Designing a minibinder against a saccharopine dehydrogenase domain

An exposed beta strand poses a double chemical problem. Its backbone needs hydrogen-bond partners in the right geometry, while the oily side chains around it need to be shielded from water. This site offers such a strand, flanked by helices and fringed with charges, on the saccharopine dehydrogenase NADP binding domain-containing protein of Myroides pelagicus. All structures and outcomes here are model predictions, so experiments might tell a different story.

Target sequence: MKDNILIIGGYDKVGRIISKHLTAAFAHKVIIAGRNFQKADALASELDHKAIAYSLDISNCTDIALLDKTKLVIMCIDQKDTAFAKLCIQKQVLYLDITANDLFIEQMALLDQEAIDN

Starting binder: MRALALLLALLAAAGQDLSPEKRRIVEEVAEAMAEYAPGGYPVQPAPPQRRGIIIFRPVPVSPDSPRYRELEEEAKDRPDAAELPPR

Modelled complex:
Amino acid sequence: MKDNILIIGGYDKVGRIISKHLTAAFAHKVIIAGRNFQKADALASELDHKAIAYSLDISNCTDIALLDKTKLVIMCIDQKDTAFAKLCIQKQVLYLDITANDLFIEQMALLDQEAIDN
Amino acid sequence: MRALALLLALLAAAGQDLSPEKRRIVEEVAEAMAEYAPGGYPVQPAPPQRRGIIIFRPVPVSPDSPRYRELEEEAKDRPDAAELPPR
Repeated sequence: MKDNILIIGGYDKVGRIISKHLTAAFAHKVIIAGRNFQKADALASELDHKAIAYSLDISNCTDIALLDKTKLVIMCIDQKDTAFAKLCIQKQVLYLDITANDLFIEQMALLDQEAIDN
Repeated sequence: MRALALLLALLAAAGQDLSPEKRRIVEEVAEAMAEYAPGGYPVQPAPPQRRGIIIFRPVPVSPDSPRYRELEEEAKDRPDAAELPPR
């Protein structure tokens, strides 16, 4: 069952605000993820542990099992390529990106040429 | 928020077939971003326009606009707030 909301970089800047909003609306469904587990855990504690802290480094796209339980990813950090977004498409996980990086947006547009069923 | 309703209509027109639960999540994200920059953090869908991918893009606000000064003042009071896009 895909039930979780995965917020990558969800403990800094706008990601932190998104994490607070979504945890209030969807208690126990939010995973605050990133390379800095201590920051993720600190935010989870601030939210009375209604969100889950998780250590995740998307530069190594090996954590497929987490996406099997994830309905939506919110990407709050800049990326150098589209590999993680492609994985989300392949796993039928809705991918929401708020970084507004123009080069990344252009690279994402090229994904329309792939035969990936959504 | 009136901007939120427009955003959701634009996502539907772009072929985002969102279940009610996914729509609620996307709505909440948009509301969080708007509250981060009171008066409407301007977001819009951006390419690619394909199912399963949503890219929120800050809309540039003119430096001469009164709205821009409001956003600057609001950003000063928030720790590590998303920067106003100069582009």

The 87-residue binder lays its second helix across the target's Ile18, His21, Leu22 and Phe26, and pairs its second strand with the target's Tyr95 and Asp97. Each design is compared with the parent sequence, meaning the best one so far. Substitutions always refer to the binder.

1. Problem: What does I53P+D80W do? The binder's strand residue Ile53 rests on the target's Ile89 and Met108, while Asp80, in a loop, has no stable contact. Solution: The design ranks far lower, and the model cannot place it with confidence. Proline lacks a backbone NH and fits strands poorly, so it may disrupt the pairing, though the tryptophan could also contribute.

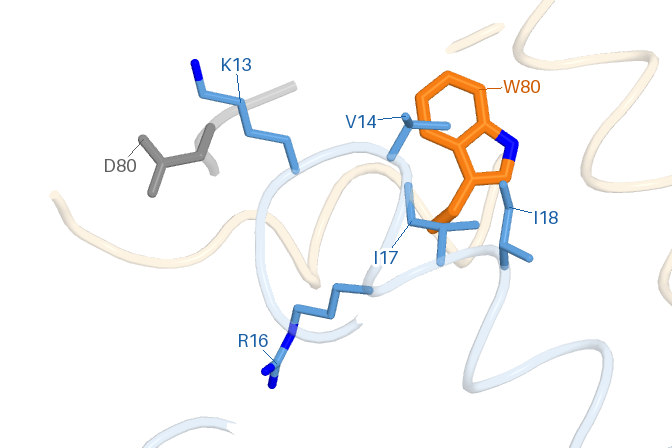
D80W overlaid on the parent pose near the target's Lys13, Val14 and Ile17, with the old side chain gray, the new one orange and target residues blue. Throughout, dashed lines are the polar contacts of just the one model drawn; a bond that most other predictions lack is treated as absent in the text.

2. Problem: How does I25V+R57A+D80N+R87A fare? The binder's helical Ile25 sits among the target's Ile5, Leu22, Phe26, Lys71 and Leu72, and strand residue Arg57 pairs with the target's Asp102 and leans on its Ile105. The loop residues Asp80 and Arg87 make no lasting contact. Solution: Computed binding goes down sharply, and no reliable pose emerges. Shrinking a hydrophobic anchor while deleting a salt bridge is a plausible cause, but the effects cannot be separated.

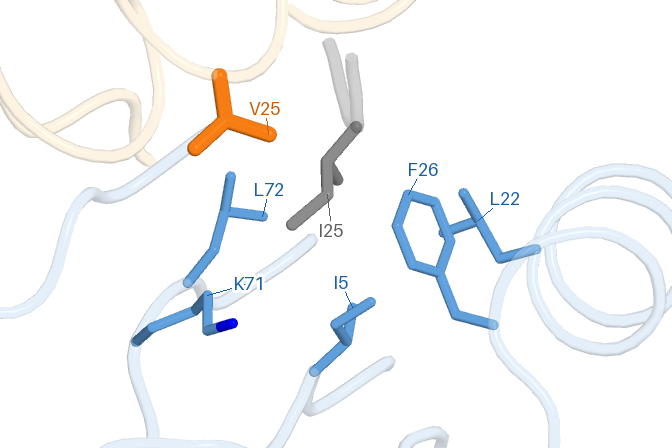
I25V overlaid on the parent pose, with the target's Ile5, Leu22, Phe26 and Leu72.

3. Problem: What follows from E28Q+P58M? Glu28, on the binder's helix, hydrogen-bonds to the target's His21 and touches its Leu22 and Ala25. Pro58 ends the binder's strand against the target's Ala100. Solution: The design comes out ahead in the prediction and becomes the parent sequence. Gln28 keeps the packing without the hydrogen bond. Met58 covers the target's Ile98, Thr99 and Ala100, and both it and the binder's Phe56 form backbone hydrogen bonds with Thr99. Replacing proline frees an NH, which probably extends the pairing, although neither substitution is tested alone.

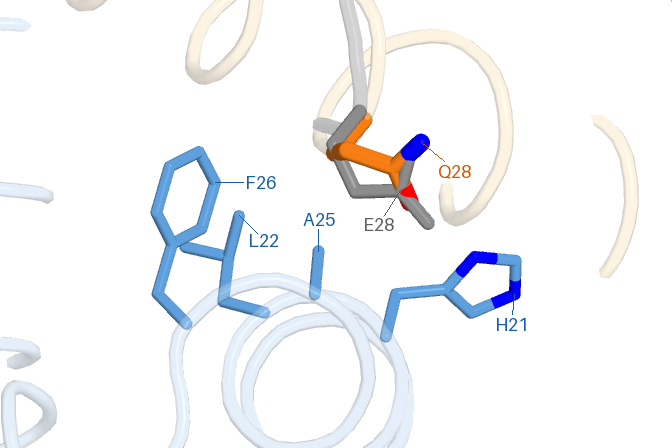
E28Q beside the target's His21, Leu22, Ala25 and Phe26.

4. Problem: Where does Q16L+E31A+I54F+I55V lead? The binder's Gln16 and Glu31 only graze the target's Leu94 and His21, respectively. On the strand, Ile54 bonds through its backbone to the target's Tyr95 and Asp97 and packs against its Leu94 and Leu96, while Ile55 meets its Ile105 and Met108. Solution: The predicted effect is strongly negative, with no dependable pose. Phenylalanine may crowd one face of the strand while valine underfills the other.

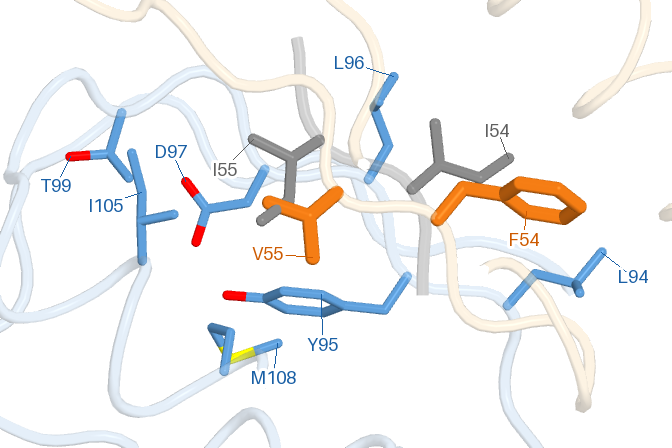
I54F and I55V with the target's Leu94 to Asp97, Ile105 and Met108.

5. Problem: What about P42R? Pro42 lies in the binder's first strand and has no steady contact with the target. Solution: Computed binding goes up, and Arg42 is carried forward. It makes no steady contact either. Elsewhere, the binder's Glu31 settles against the target's His21, while its Ile25 and Pro60 lose the target's Leu22 and Ala100, respectively. These shifts do not explain the gain; arginine may simply suit the binder's own strand better than proline.

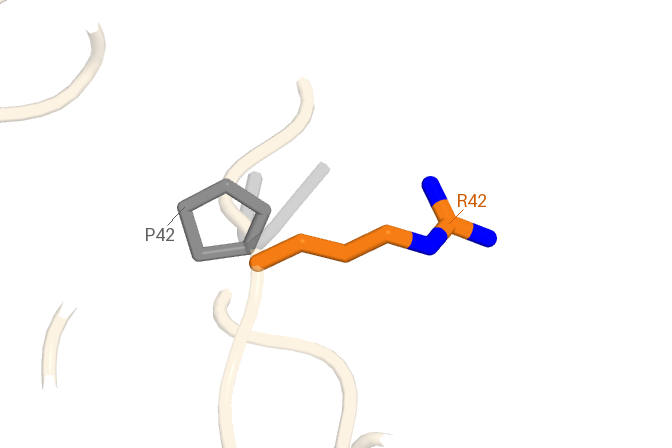
P42R, with no target residue close enough to draw.

6. Problem: How does K22E+Q49P compare? The binder's helical Lys22 lies against the target's Lys71 and Leu94, and loop residue Gln49 brushes the target helix from Ile105 to Asp112. Solution: The ranking is essentially unchanged, so the parent sequence stays. Glu22 keeps the same neighbors and Pro49 packs against the target's Met108, but the binder's Phe56 loses the target's Leu96. An acid beside lysine looks attractive, yet no salt bridge appears.

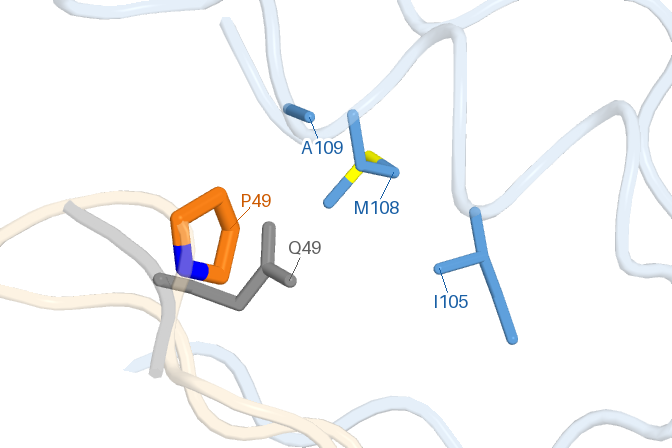
Q49P near the target's Ile105, Met108 and Ala109.

7. Problem: What happens with R2S+K22E+P45L+Q49P? The previous pair is joined by changes at the binder's Arg2, near its N-terminus, and Pro45, in its first strand, neither of which holds on to the target. Solution: This design ranks higher and becomes the parent sequence. Pro49 covers the target's Met108 and Ala109. The binder's helix gains packing on the target's Ile17 and Leu22, though Gln28 gives up contacts with the target's His21 and Phe26. Since the pair alone is neutral, Ser2, Leu45 or both seem to matter. Neither makes steady target contact, so they may act through the binder's fold.

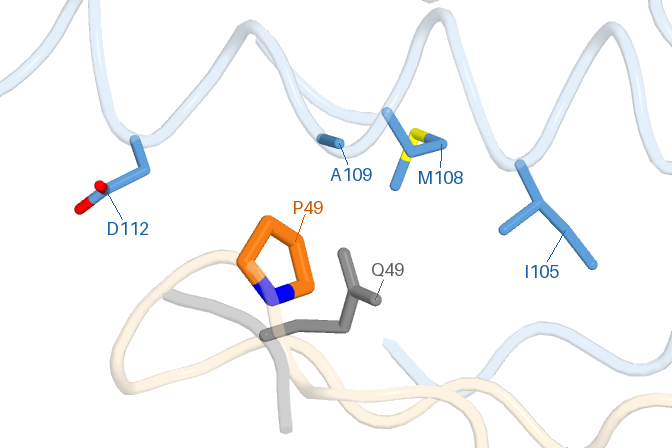
Q49P with the target's Ile105, Met108, Ala109 and Asp112.

8. Problem: What is the effect of R78Y? In the parent sequence, loop residue Arg78 forms a salt bridge with the target's Asp12. Solution: The design comes out behind in the prediction. Tyr78 finds no stable partner, the pose shifts, and the binder's Ile53 leaves the target's Met108. A neutral ring cannot replace the ion pair, which may help hold the binder in position.

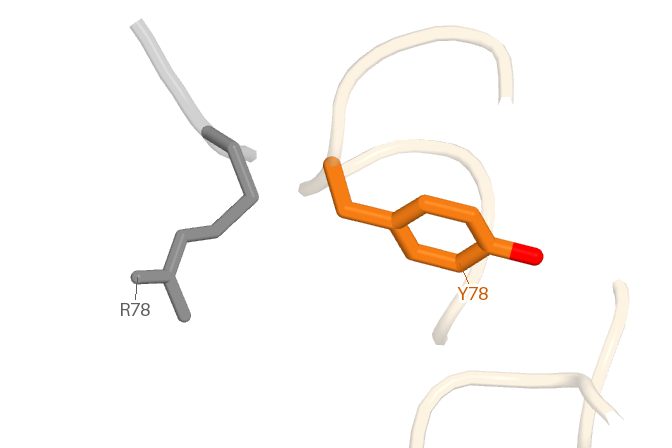
R78Y with the parent overlaid on the new pose and no target residue in drawing range.

9. Problem: How does A3R+L10A turn out? Ala3 and Leu10 belong to the binder's first helix, and neither has a steady target contact. Solution: Computed binding goes down. The new residues also stay off the target, while the binder's Ile54 gains the target's Leu94 and its Ile53 loses the target's Met108. The contacts offer no clear explanation.

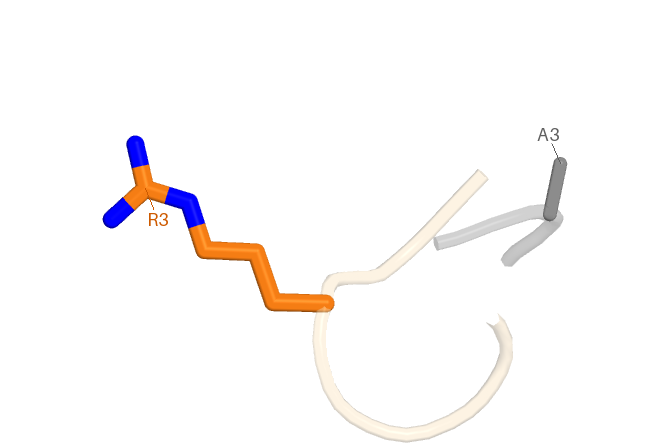
A3R with the parent overlaid on the new pose and no target residue nearby.

10. Problem: What does L10A do alone? It trims the same leucine, away from the interface. Solution: The prediction hardly moves, and the parent sequence is retained. Ala10 stays clear of the target, with some contact reshuffling along the binding helix. This points to A3R, alone or in combination, as the liability in design 9.

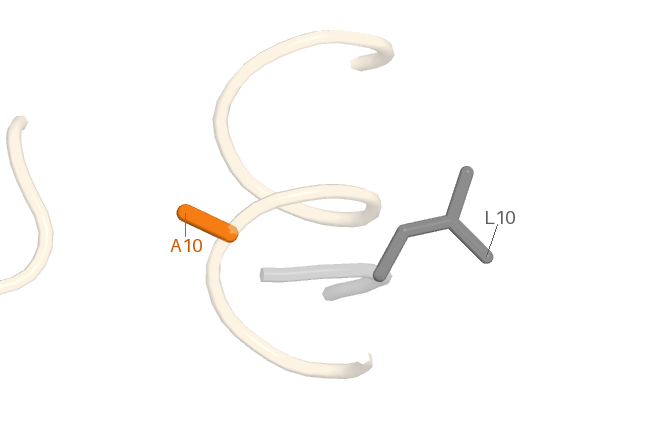
L10A with the parent overlaid on the new pose and no target residue nearby.

11. Problem: What comes of R50S+R87K? The binder's loop residue Arg50 packs against the target's Ile89, and its terminal Arg87 skims the target's Lys13 and Ala100. Solution: The predicted effect is negative. Ser50 hardly reaches Ile89, Lys87 has no steady contact, and the binder's Pro49 slips off the target's Ala109. Arginine's long aliphatic stem may supply packing that serine cannot, though the lysine may share the blame.

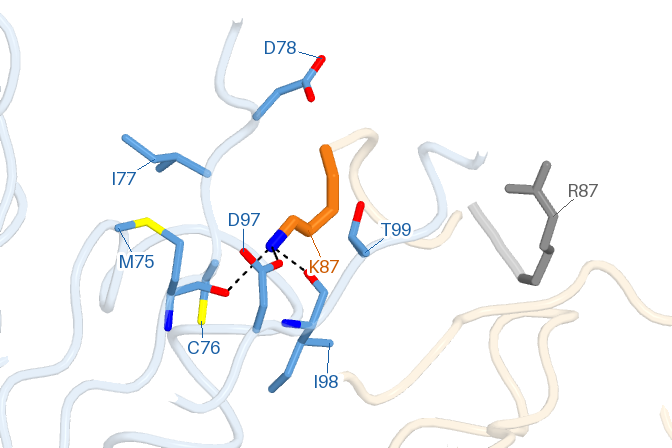
R87K with the parent overlaid on the new pose, near the target's Met75 to Asp78 and Asp97 to Thr99.

12. Problem: What changes with E35D? Glu35, on the binder's helix, packs against the target's Ile17 and hydrogen-bonds to its His21. Solution: The design ranks lower. Asp35 loses both interactions and only grazes His21, even as the binder's Gln28 picks up a hydrogen bond there. The charge is the same, so the missing methylene, and with it reach, is the likely issue. Aspartate also suits helices less well.

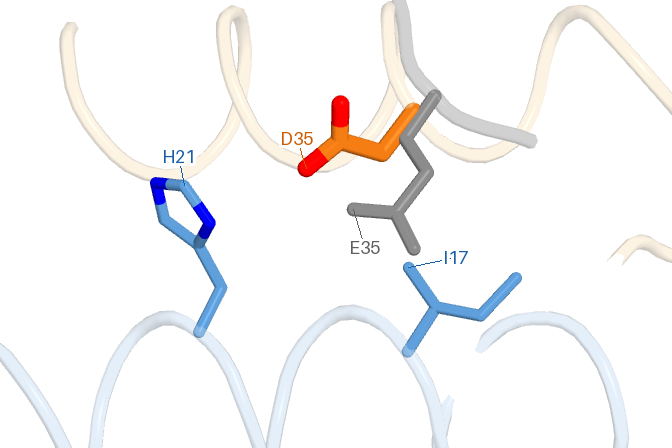
E35D beside the target's Ile17 and His21.

13. Problem: How does L18M+A46L+I55S+F56Y perform? In the binder's loops, Leu18 touches the target's Leu94 and Ala46 brushes its Ile105. On the strand, Ile55 meets the target's Ile105 and Met108, while Phe56 covers its Leu96 and Ile98 and bonds to the backbone of its Asp97 and Thr99. Solution: Computed binding goes down steeply and the pose moves. Met18 and Ser55 lose their packing, and Leu46 adds little. Tyr56 now pairs with the target's Tyr95 and Asp97, suggesting that the strand slips when its hydrophobic side chains become more polar.

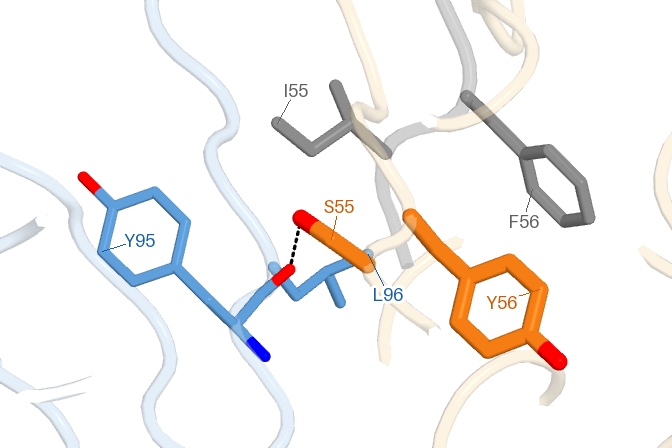
F56Y and I55S with the parent overlaid on the new pose, beside the target's Tyr95 and Leu96.

14. Problem: What results from Y36V+A46Y+F56L+R87M? The binder's helical Tyr36 rests on the target's Lys13 and Val14, and Phe56 spans the target's Leu96 and Ile98. Ala46 and Arg87 make only glancing contacts. Solution: The design falls far behind in the prediction. Val36 touches the target's Val14 and Ile17, Tyr46 gains its Ile105, and Met87 has no stable partner. Leu56 loses the target's Ile98 and the backbone bond to its Thr99. Losing two aromatic rings may outweigh the added packing.

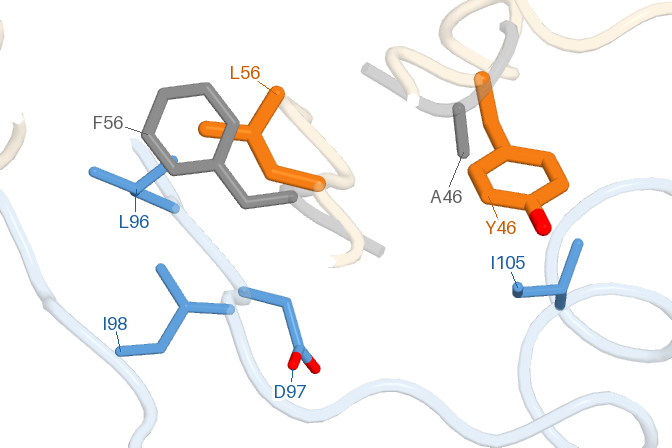
F56L and A46Y with the target's Leu96, Asp97, Ile98 and Ile105.

15. Problem: How does E21D+E22Y+Y36Q+A46Y rank? The binder's helical Glu21 forms salt bridges with the target's Lys29 and Lys71 and touches its Phe26. Glu22 lies on the target's Lys71 and Leu94, Tyr36 on its Lys13 and Val14, and Ala46 near its Ile105. Solution: It ranks much lower. Asp21 keeps only the Lys71 bridge, and Gln36 moves to the target's Ile17. Tyr22 adds the target's Leu72 and Tyr46 packs on Ile105, but these gains apparently cannot offset the shorter acid and the lost ring.

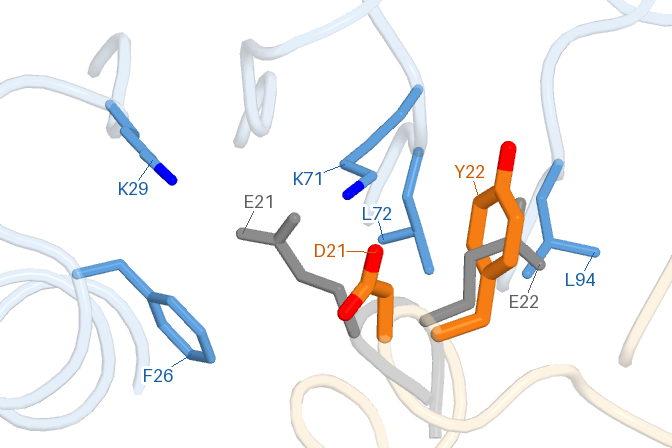
E22Y and E21D among the target's Phe26, Lys29, Lys71, Leu72 and Leu94.

16. Problem: What does R78N bring? It puts a small amide in place of the binder arginine that pairs with the target's Asp12. Solution: Computed binding goes down. Asn78 makes no steady contact, and the binder's strand loses packing on the target's Ile98 and Met108. With tyrosine also unfavorable, this position seems to need a long, positively charged side chain.

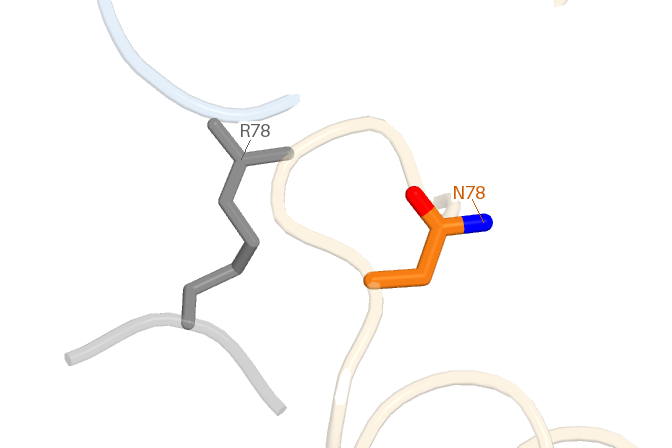
R78N with the parent overlaid on the new pose and no target residue in drawing range.

17. Problem: What is the outcome of E21S+Q28L? The binder's Glu21 bridges the target's Lys29 and Lys71, and Gln28 lies against the target's Leu22 and Ala25. Solution: The predicted effect is negative. Ser21 manages only a hydrogen bond to Lys71, while Leu28 trades Ala25 for the target's Phe26. The lost salt bridges are a likely cost, although the leucine's effect is not isolated.

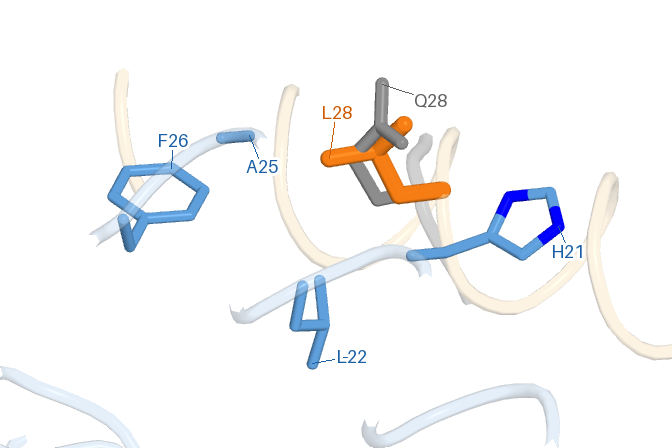
Q28L with the target's His21, Leu22, Ala25 and Phe26.

18. Problem: How does R87Y fare? The binder's terminal arginine lightly touches the target's Lys13 and Ala100. Solution: The design comes out behind in the prediction. Tyr87 packs against Ala100, but the binder's Met58 loses that same residue and its Ile53 loses the target's Met108. The ring may be competing with the strand for space.

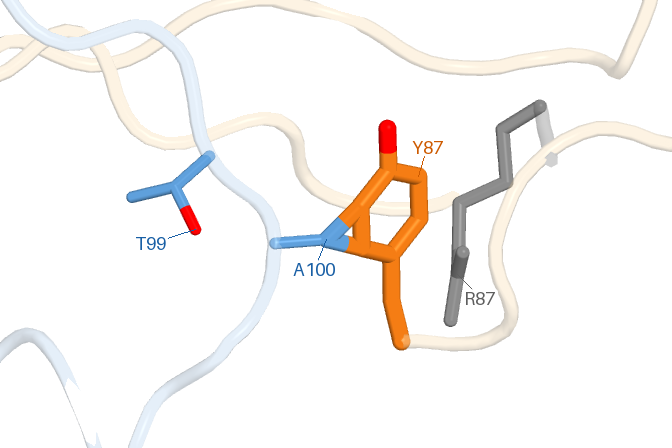
R87Y with the parent overlaid on the new pose, near the target's Thr99 and Ala100.

19. Problem: What does E21P+E22R+F56L+R87K do? The binder's Glu21 and Glu22 both meet the target's Lys71, Phe56 covers its Leu96 and Ile98, and Arg87 is only loosely engaged. Solution: The design ranks lower. Arg22 gains a hydrogen bond to the Lys71 backbone, but Pro21 forms no salt bridges and Lys87 has no lasting contact. Leu56 again loses the target's Ile98 and Thr99. The losses at positions 21 and 56 probably dominate.

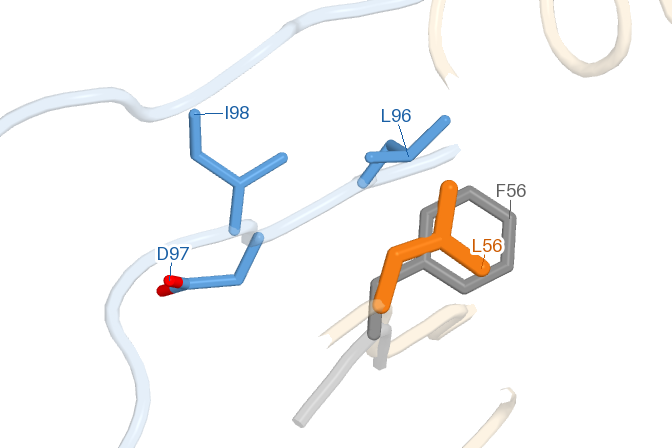
F56L beside the target's Leu96, Asp97 and Ile98.

The best overall is design 7, which carries R2S+K22E+E28Q+P42R+P45L+Q49P+P58M. It ranks far higher than the starting binder, and its predicted interface is confident.

Final binder: MSALALLLALLAAAGQDLSPEERRIVEQVAEAMAEYAPGGYRVQLAPPPRRGIIIFRMVPVSPDSPRYRELEEEAKDRPDAAELPPR

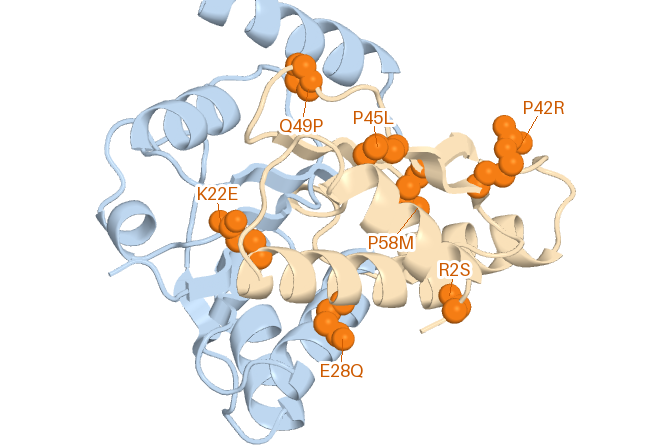
The final complex, with the target pale blue, the binder pale orange and side chains that differ from the start as orange spheres.

The predictions favor a binder strand that pairs with the target's Tyr95, Asp97 and Thr99 and carries hydrophobic side chains on both faces. In the best design, Ile53 and Ile55 face the target's Ile89, Ile105 and Met108, while Ile54, Phe56 and Met58 cover its Leu96, Ile98 and Ala100. On the binder's helix, Ile25 and Val29 fill the neighboring oily patch, with the aromatic Tyr36 against the target's Val14. Much of this evidence comes from combined substitutions, so individual preferences remain tentative.

Around that core, the model prefers long charged side chains: Glu21 for the target's Lys29 and Lys71, Glu35 for its His21, Arg57 for its Asp102 and Arg78 for its Asp12. Single substitutions support positions 35 and 78 most directly, and also favor arginine over proline at 42 and over tyrosine at 87. The predictions argue against proline in the pairing strand, smaller or more polar residues at the hydrophobic anchors, shortened acids, and bulky additions that gain one contact while dislodging others.